Student: The target is a type II toxin-antitoxin system RelE/ParE family toxin from Acidobacteriota: MSKPVIPRVLAEDDLDRARDHYLATAGTDVAVDFLHDFEKAVTLISRFPETGSPKYGYEPSLAGIRFWPLKKFPFLIFYIETEHQIDVWRVMHSNMDITAGLHDPDSLP

The starting nanobody, numbered sequentially, is: EVQLVESGGGLVQTGDSLRLSCAASGSLLALYPMAWFRQAPGKQRELVARVRLVGGAKYADFAKVRFTISRDTAKQTVYLQMSSLRPEDTAVYYCAVLENREYYWGQGTQVTVSS

Predicted complex (target, then binder):
């Protein structure tokens, strides 16, 4: 059984920015490939949520978070499994300062 | 340019079902979230449903039980399946694409529900 994977608002914004980046720099086919790569990764996360890396989940404010790298693109999917669903918090380029950008979208200052 | 063409509207009776279709040009369904909005006479245009590639569909409260948004990428088409229609569902229904944080609209299709 797999849980639904739900991107939070910040993750939706991340995807929109990445799509628009690839549209502008590499064209429609690459942007579509990026979104397809993301969809495939989400399908795997839905089935095997425990497989993602817990590297950043040792901090108390990030307890339980995992990440999953895209196969074709240098992006990481940051997600947390809850009782009924899997929340995607962020979709970040692997070269970004992950610690600076990673926070609970519901605990905004 | 964005091209969205709605069809499937018409006059129906209370309790009927109706499926609206939206033909989208190019790669719009593969790239962008798609939505249905409606506008009744004298009211503001309001969201009915929105679908993203991932995360499923989001529905307005009035639509959650009776309406279903779906997409068929092979046909480049977004659907709105409406059931248990009521006179208050009478409106022009618009297909929309969310591109660059703005909605772009089709011409709309009239749905009229008689009592």
């Amino acid at each position: 059984m797999s849980k639904p994977v739900i991107p939070r608002v910040l993750a939706e914004d991340d995807l929109d920015r990445a799509r628009d980046h690839y549209l502008a720099t590499a064209g429609t086919d690459v942007a579509v490939d990026f979104l397809h790569d993301f969809e495939k990764a989400v399908t795997l996360i839905s089935r095997f949520p425990e497989t993602g890396s817990p590297k950043y989940g040792y901090e108390p404010s990030l307890a339980g978070i995992r990440f999953w790298p895209l196969k074709k693109f240098p992006f990481l999917i940051f997600y947390i499994e809850t009782e009924h669903q899997i929340d995607v918090w962020r979709v970040m380029h692997s070269n970004m300062d992950i610690t600076a950008g990673l926070h609970d979208p519901d605990s905004l200052p | 340019e964005v091209q969205l063409v709605e069809s499937g509207g018409g006059l129906v009776q209370t309790g009927d079902s109706l499926r609206l279709s939206c033909a989208a040009s190019g790669s719009l369904l593969a790239l962008y979230p798609m939505a249905w909005f409606r506008q009744a006479p004298g009211k503001q245009r309001e969201l009915v449903a929105r679908v993203r590639l991932v995360g499923g569909a989001k529905y307005a409260d009035f639509a959650k039980v009776r309406f279903t948004i779906s997409r068929d990428t092979a046909k480049q088409t977004v659907y709105l399946q409406m059931s248990s229609l009521r006179p208050e569902d009478t409106a022009v229904y618009y297909c929309a694409v969310l591109e660059n944080r703005e909605y772009y609209w089709g011409q709309g299709t009239q749905v009229t529900v008689s009592s």

Tutor: Every structure and effect on binding here is computed, not measured.

Student: Binder Tyr32, in CDR1, rests against target Arg19. Does tyrosine 32 to methionine push predicted affinity up or down?

Tutor: Far down, in the prediction, with no reliable pose left. A flat aromatic ring may support the arginine in a way that flexible methionine cannot.

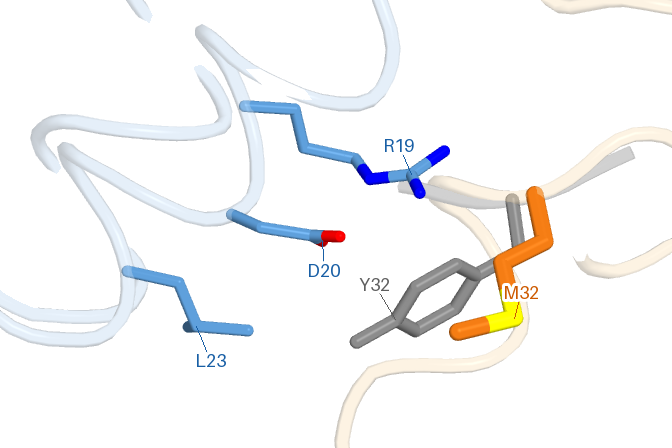
Tyrosine 32 to methionine near target Arg19, Asp20 and Leu23, with the old side chain gray, the new orange and target residues blue. In every panel, a dashed line is a polar contact in that particular model; the text counts only contacts that most of the models share.

Student: Binder Arg52, in CDR2, forms salt bridges with target Glu12 and Asp16, while binder Arg101, in CDR3, lies near the like-charged target Arg17. What is the net effect of arginine 52 to asparagine with arginine 101 to tyrosine?

Tutor: A large predicted loss, and the binder's placement becomes uncertain. Both substitutions remove a positive charge near acidic target residues, but their effects cannot be separated.

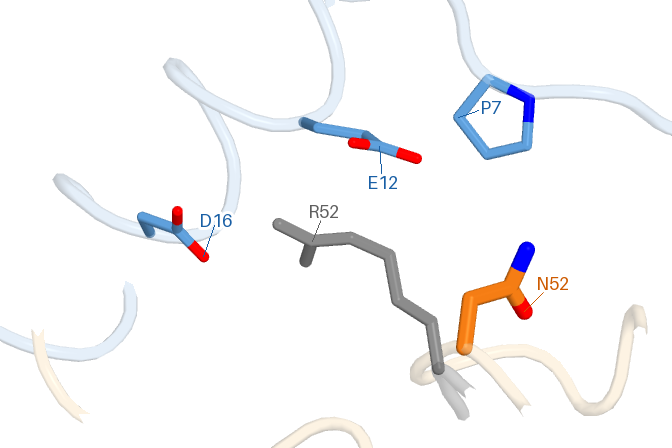
Arginine 52 to asparagine, with target Pro7, Glu12 and Asp16.

Student: Binder Leu53 lies against target Leu35 and Glu39. Would leucine 53 to proline hurt the modelled grip?

Tutor: No, predicted binding holds about steady, and the starting design stays. Proline makes no lasting contact, binder Arg52 loses its bridge to target Glu12, and binder Val54 leaves target Pro7 and Val42. The contacts don't explain why this costs so little.

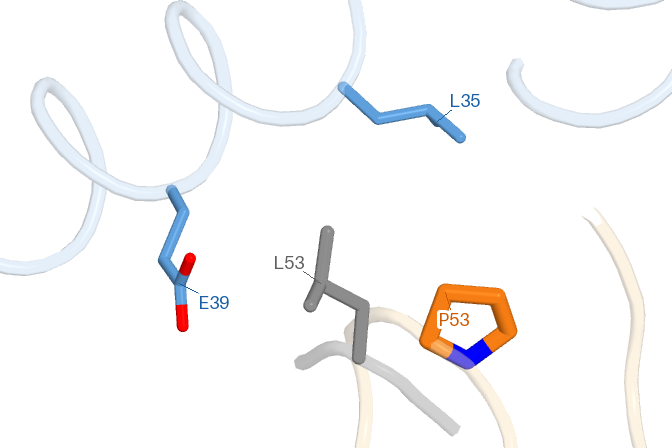
Leucine 53 to proline, with target Leu35 and Glu39.

Student: Binder Leu31 nestles among target Arg19, Leu23, Ala31 and Val32, and its backbone hydrogen-bonds to Arg19. What would you expect from leucine 31 to isoleucine, plus arginine 52 to tyrosine at the salt bridges?

Tutor: Much weaker binding is expected, with no dependable pose. Isoleucine branches closer to the backbone and may fit poorly, though the bulky, uncharged tyrosine could also be responsible.

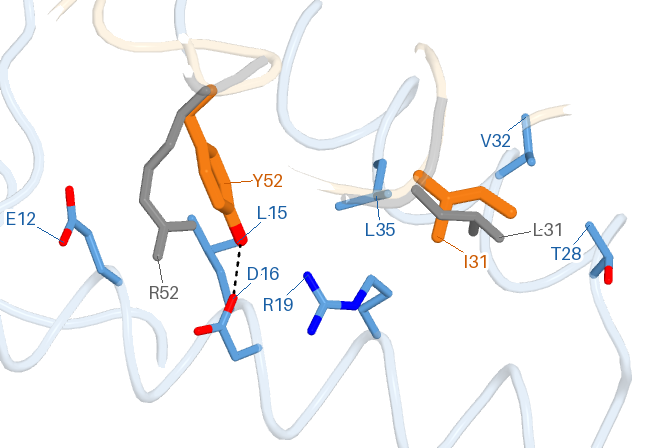
Leucine 31 to isoleucine and arginine 52 to tyrosine, with target Glu12, Asp16, Arg19 and Val32.

Student: Binder Pro33 grazes target Arg19, and binder Gly55 grazes target Val5, Ile6 and Pro7. Does proline 33 to tyrosine with glycine 55 to serine reduce computed affinity?

Tutor: Yes, the predicted drop is large, and no convincing complex forms. Such light contacts explain little; losing proline's rigidity might reshape CDR1, but serine isn't cleared.

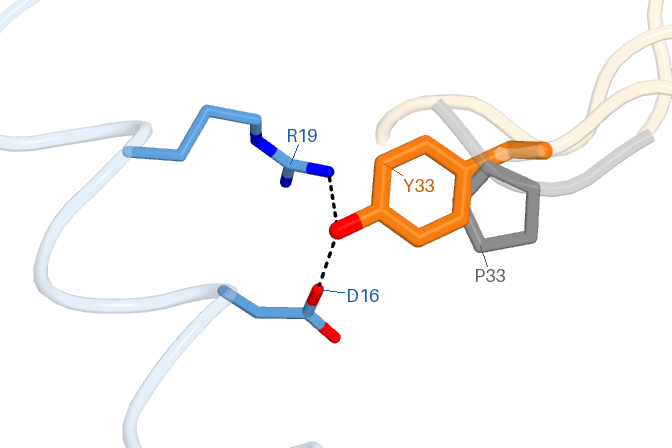
Proline 33 to tyrosine, with target Asp16 and Arg19.

Student: Binder Val54 sits against target Pro7, Phe38, Glu39 and Val42. Is weaker binding predicted for valine 54 to aspartate, together with tyrosine 32 to aspartate beside target Arg19?

Tutor: Yes, far weaker binding is predicted, without a settled pose. Asp54 would bring a charge to a mostly oily patch, beside a like charge, and Asp32 gives up the ring. Either could be enough.

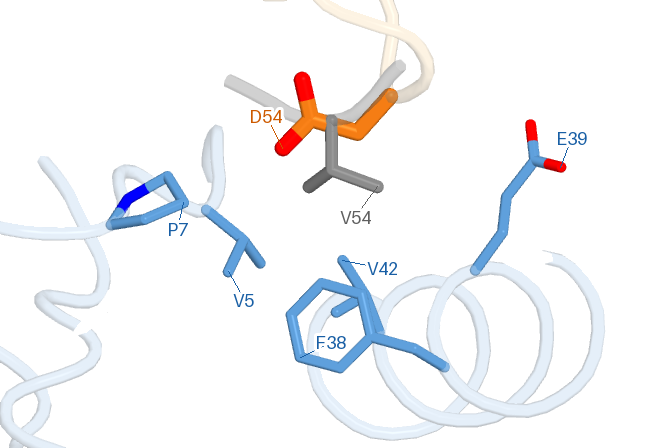
Valine 54 to aspartate, laid onto the earlier design's pose, with target Pro7, Phe38, Glu39 and Val42.

Student: Binder Gly55 only skims the target strand around Val5 and Pro7. Which way does glycine 55 to phenylalanine move modelled affinity?

Tutor: Up, by the prediction, so this becomes the best design so far. The ring meets target Val5, Pro7, Leu15, Phe38 and Val42, probably covering a hydrophobic hollow between strand and helices. Binder Leu53 also reaches target His36, while binder Val54 leaves target Pro7 and binder Arg52 keeps its salt bridges but lies less snugly on target Glu12.

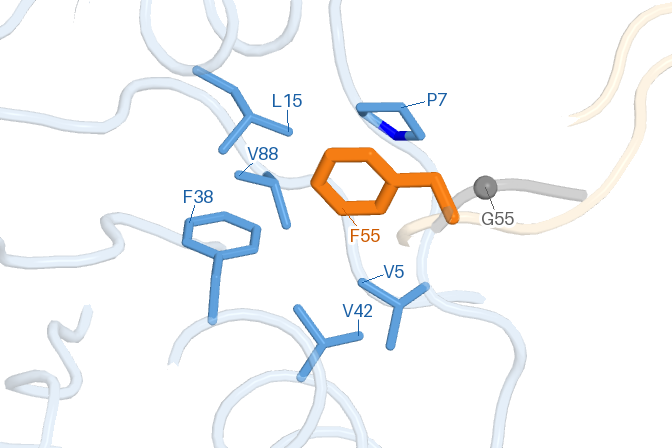
Glycine 55 to phenylalanine, with target Val5, Pro7, Leu15, Phe38 and Val42.

Student: With Phe55 in place, binder Arg52 bridges to target Glu12 and Asp16 but is close to target Arg19. What is the net effect of arginine 52 to serine?

Tutor: Essentially none is predicted, so it is not kept. Serine has no stable contact, and binder Val54 loses target Glu39. Perhaps relief from repulsion by Arg19 offsets the missing bridges, which are also often worth little when exposed to water.

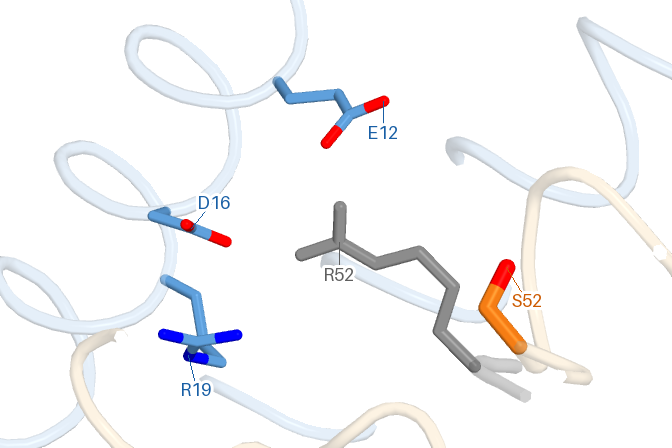
Arginine 52 to serine, with target Glu12, Asp16 and Arg19.

Student: Binder Leu31 touches target Arg19, Leu23 and Val32, and binder Leu53 touches target Leu35, His36 and Glu39. Would leucine 31 to arginine with leucine 53 to tyrosine hurt the computed grip?

Tutor: Yes, it is predicted to weaken greatly, leaving no trustworthy pose. Arginine would put a positive charge among hydrophobic groups and next to target Arg19, though the larger tyrosine may contribute.

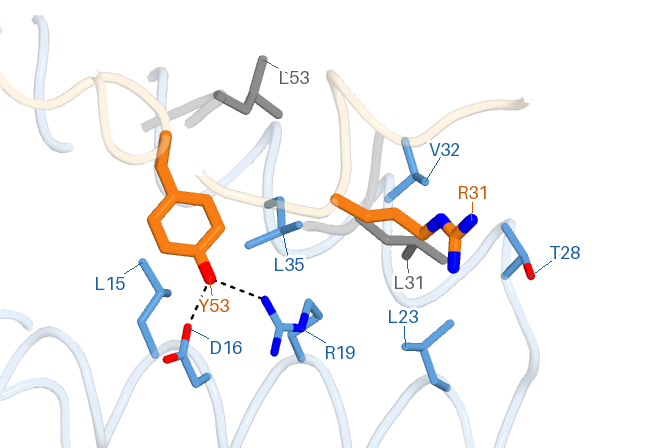
Leucine 31 to arginine and leucine 53 to tyrosine, with target Arg19, Leu23, Val32 and Leu35.

Student: What would you expect from tyrosine 32 to glutamate, where the ring meets target Arg19, plus arginine 52 to serine opposite target Glu12 and Asp16?

Tutor: Much weaker binding is expected, with the pose unresolved. Ser52 alone is tolerated, so suspicion falls on Glu32. An opposite charge facing Arg19 apparently cannot replace the ring's packing, and target Asp20 nearby may repel it.

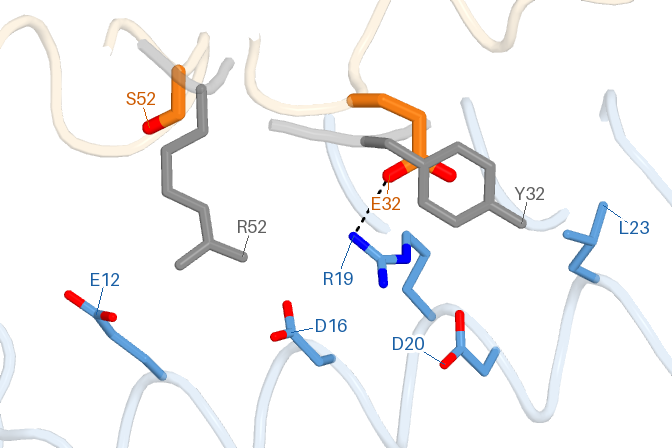
Tyrosine 32 to glutamate and arginine 52 to serine, with target Glu12, Asp16, Arg19 and Asp20.

Student: Binder Phe55 covers target Val5, Pro7, Leu15, Phe38 and Val42. Does phenylalanine 55 to isoleucine reduce modelled affinity?

Tutor: No, predicted affinity stays about level, and phenylalanine remains. Isoleucine only brushes target Val5, while binder Leu53 leaves target His36 and takes over target Phe38 from binder Val54. That rearrangement may compensate, but the contacts don't fully account for the result.

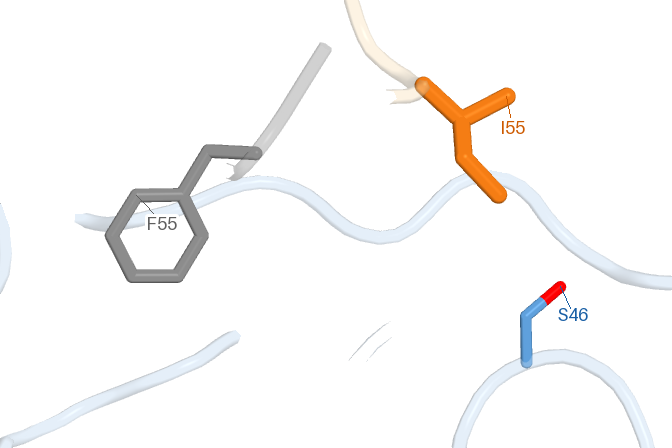
Phenylalanine 55 to isoleucine, with the old binder laid onto the new pose and target Ser46 shown.

Student: Binder Ser27 scarcely reaches target Thr28, and binder Arg101 now pairs with target Asp13 while still near target Arg17. Is weaker binding expected from serine 27 to glutamine with arginine 101 to lysine?

Tutor: No, better binding is predicted, and both substitutions join the best design so far. The longer glutamine lies against target Thr28 and Val32. Lysine keeps the Asp13 bridge without the close approach to Arg17. Added packing, reduced repulsion or both could be behind the gain.

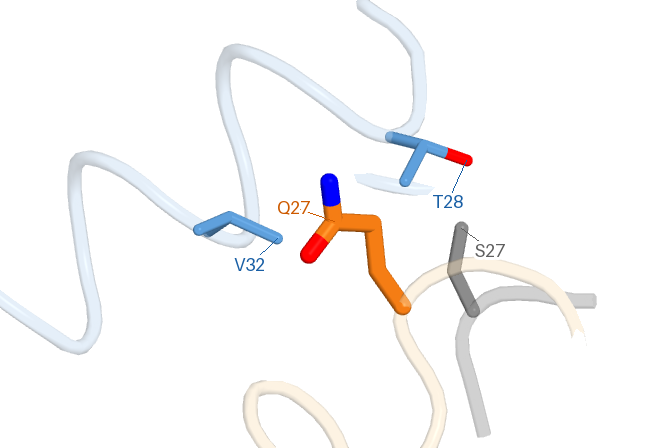
Serine 27 to glutamine, with target Thr28 and Val32.

Student: Binder Leu31 and Tyr32 both press on target Arg19, with Leu31 also holding target Leu23, Ala31 and Val32. Does leucine 31 to tyrosine with tyrosine 32 to leucine push predicted affinity up or down?

Tutor: Down, as modelled. Leu32 still touches target Arg19, and Tyr31 meets target Leu23, Thr28 and Val32, but the backbone hydrogen bond disappears. Binder Gln27 and Ala30 lose their contacts too, which small gains elsewhere don't seem to repay. The larger ring at 31 may displace the loop.

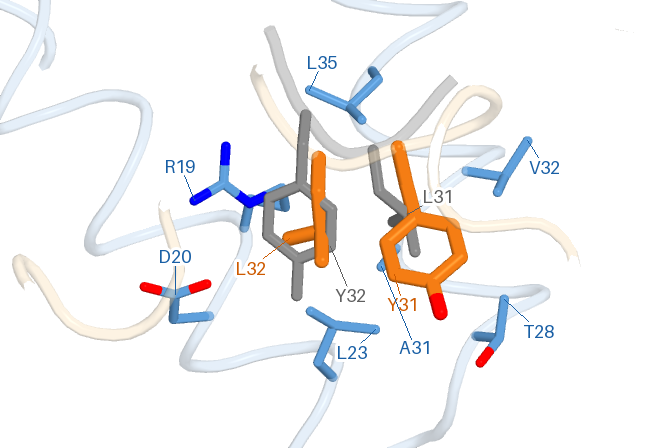
Leucine 31 to tyrosine and tyrosine 32 to leucine, with target Arg19, Leu23, Thr28 and Val32.

Student: What is the net effect of leucine 31 to tyrosine at that same site, paired with phenylalanine 55 to leucine where the ring touches target Val5, Pro7 and Phe38?

Tutor: A large computed loss, with no well-defined pose. Both variants carrying Tyr31 fare poorly, suggesting that it is too bulky, although neither isolates it and Leu55 may add to the damage.

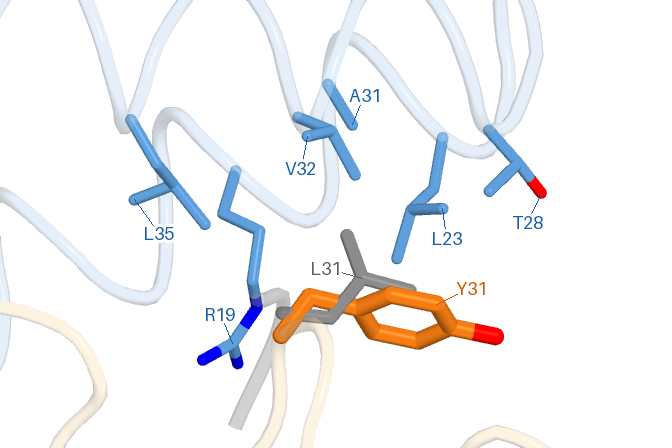
Leucine 31 to tyrosine, with target Arg19, Leu23, Ala31 and Val32.

Student: Binder Asn100 lightly touches target Arg19 and Asp20. Would asparagine 100 to arginine, with arginine 52 to proline at the bridges to target Glu12 and Asp16, hurt the modelled grip?

Tutor: Yes, it is predicted to weaken. Arg100 gains a salt bridge to target Asp20, but Pro52 has no steady partner. Binder Leu31 loses its packing against target Arg19, and binder Leu53 leaves target His36 and Glu39. Proline may distort CDR2, or the new arginine may disturb Arg19.

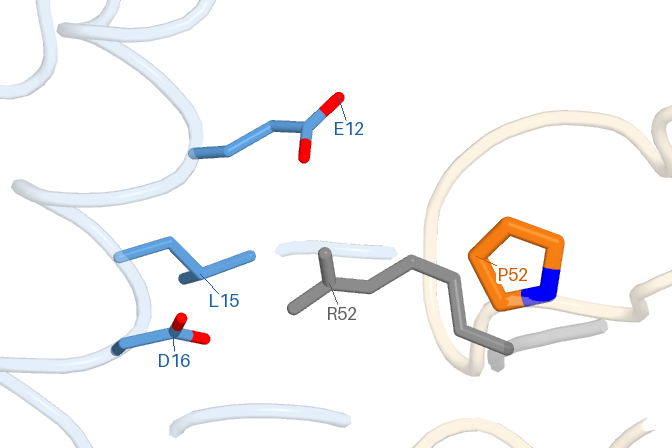
Arginine 52 to proline, with target Glu12, Leu15 and Asp16.

Student: In the best design so far, binder Leu53 contacts target Leu35, His36 and Glu39. What would you expect from leucine 53 to proline here?

Tutor: Roughly unchanged binding is expected, so it is not adopted. Proline just brushes target Glu39, and the bridges from binder Arg52 to target Glu12 and binder Lys101 to target Asp13 are lost. Leucine's contacts again seem dispensable.

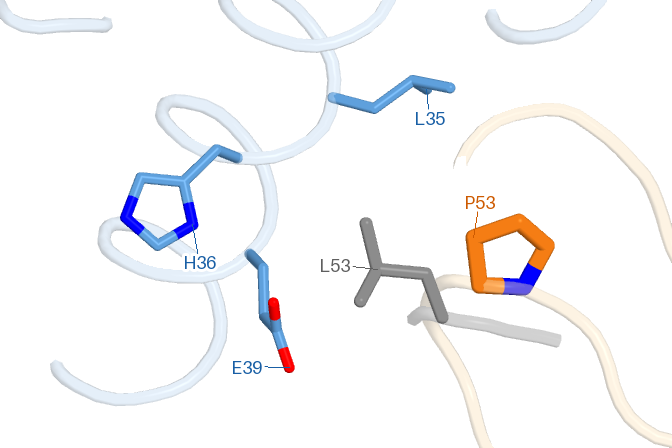
Leucine 53 to proline, with target Leu35, His36 and Glu39.

Student: Does leucine 53 to phenylalanine at that helix, with phenylalanine 55 to tryptophan by target Val5, Pro7 and Phe38, reduce computed affinity?

Tutor: Yes, the prediction is lower. Trp55 additionally reaches target Leu15 and Val88, but Phe53 abandons leucine's partners for Leu15 as well. Two enlarged side chains may crowd the same hollow.

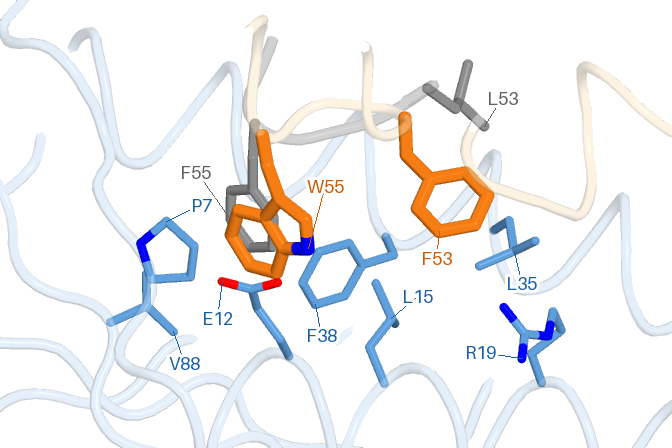
Leucine 53 to phenylalanine and phenylalanine 55 to tryptophan, with target Pro7, Leu15, Phe38 and Val88.

Student: Binder Arg52 still sits by target Glu12, Asp16 and Arg19, and binder Leu53 by target Leu35, His36 and Glu39. Is weaker binding predicted for arginine 52 to glycine with leucine 53 to proline?

Tutor: No, better binding is predicted, and both are kept. Glycine makes no persistent contact, proline only grazes target Leu35 and Glu39, and binder Val54 leaves Glu39. Since Pro53 alone is neutral, Gly52 matters, by itself or through the pairing. The contacts don't explain the gain; a flexible glycine before a rigid proline may help seat Val54 and Phe55.

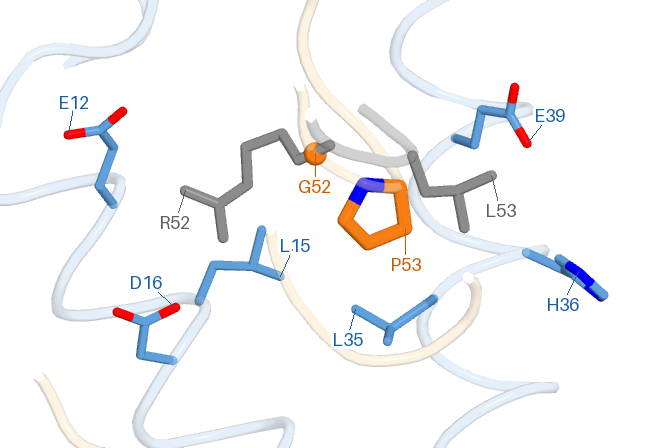
Arginine 52 to glycine and leucine 53 to proline, with target Glu12, Asp16, Leu35 and Glu39.

Student: Which design is best overall?

Tutor: That one, carrying Gln27, Gly52, Pro53, Phe55 and Lys101. It has a confidently modelled interface and is predicted to bind far better than the start: EVQLVESGGGLVQTGDSLRLSCAASGQLLALYPMAWFRQAPGKQRELVARVGPVFGAKYADFAKVRFTISRDTAKQTVYLQMSSLRPEDTAVYYCAVLENKEYYWGQGTQVTVSS

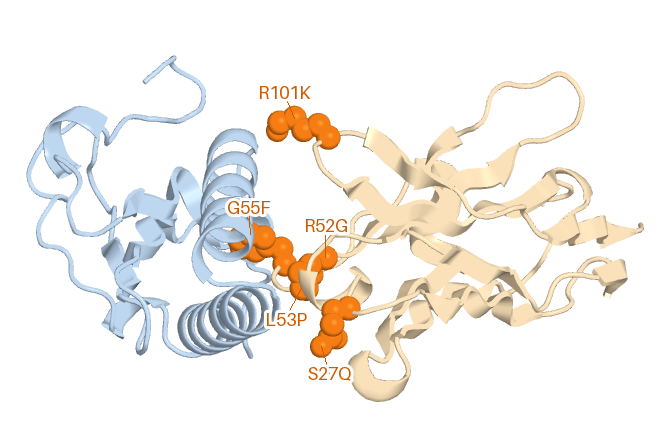
The whole final complex, with the target pale blue, the binder pale orange and side chains that differ from the start as orange spheres.

Student: What does this target want from a binder?

Tutor: The predictions favor hydrophobic packing at two sites. In CDR1, binder Leu31 fits among target Arg19, Leu23, Ala31 and Val32 with its backbone hydrogen bond intact, Tyr32 lays a ring against Arg19, and Ala30 and Gln27 cover target Val32 and Thr28. In CDR2, binder Val54 and Phe55 occupy the patch formed by target Val5, Pro7, Leu15, Leu35, Phe38 and Val42. Position 55 favors a sizeable nonpolar side chain, with isoleucine about as good as phenylalanine.

Positions 52 and 53 do best as glycine and proline, seemingly for loop shape. Binder Lys58 and Lys101 pair with target Glu12 and Asp13, though salt bridges appear secondary to packing.

The predictions argue against replacing Tyr32, even with an acid. More tentatively, since those substitutions come in pairs, they disfavor replacing Leu31 or Pro33, putting a charge at 54, and enlarging 53 and 55 together.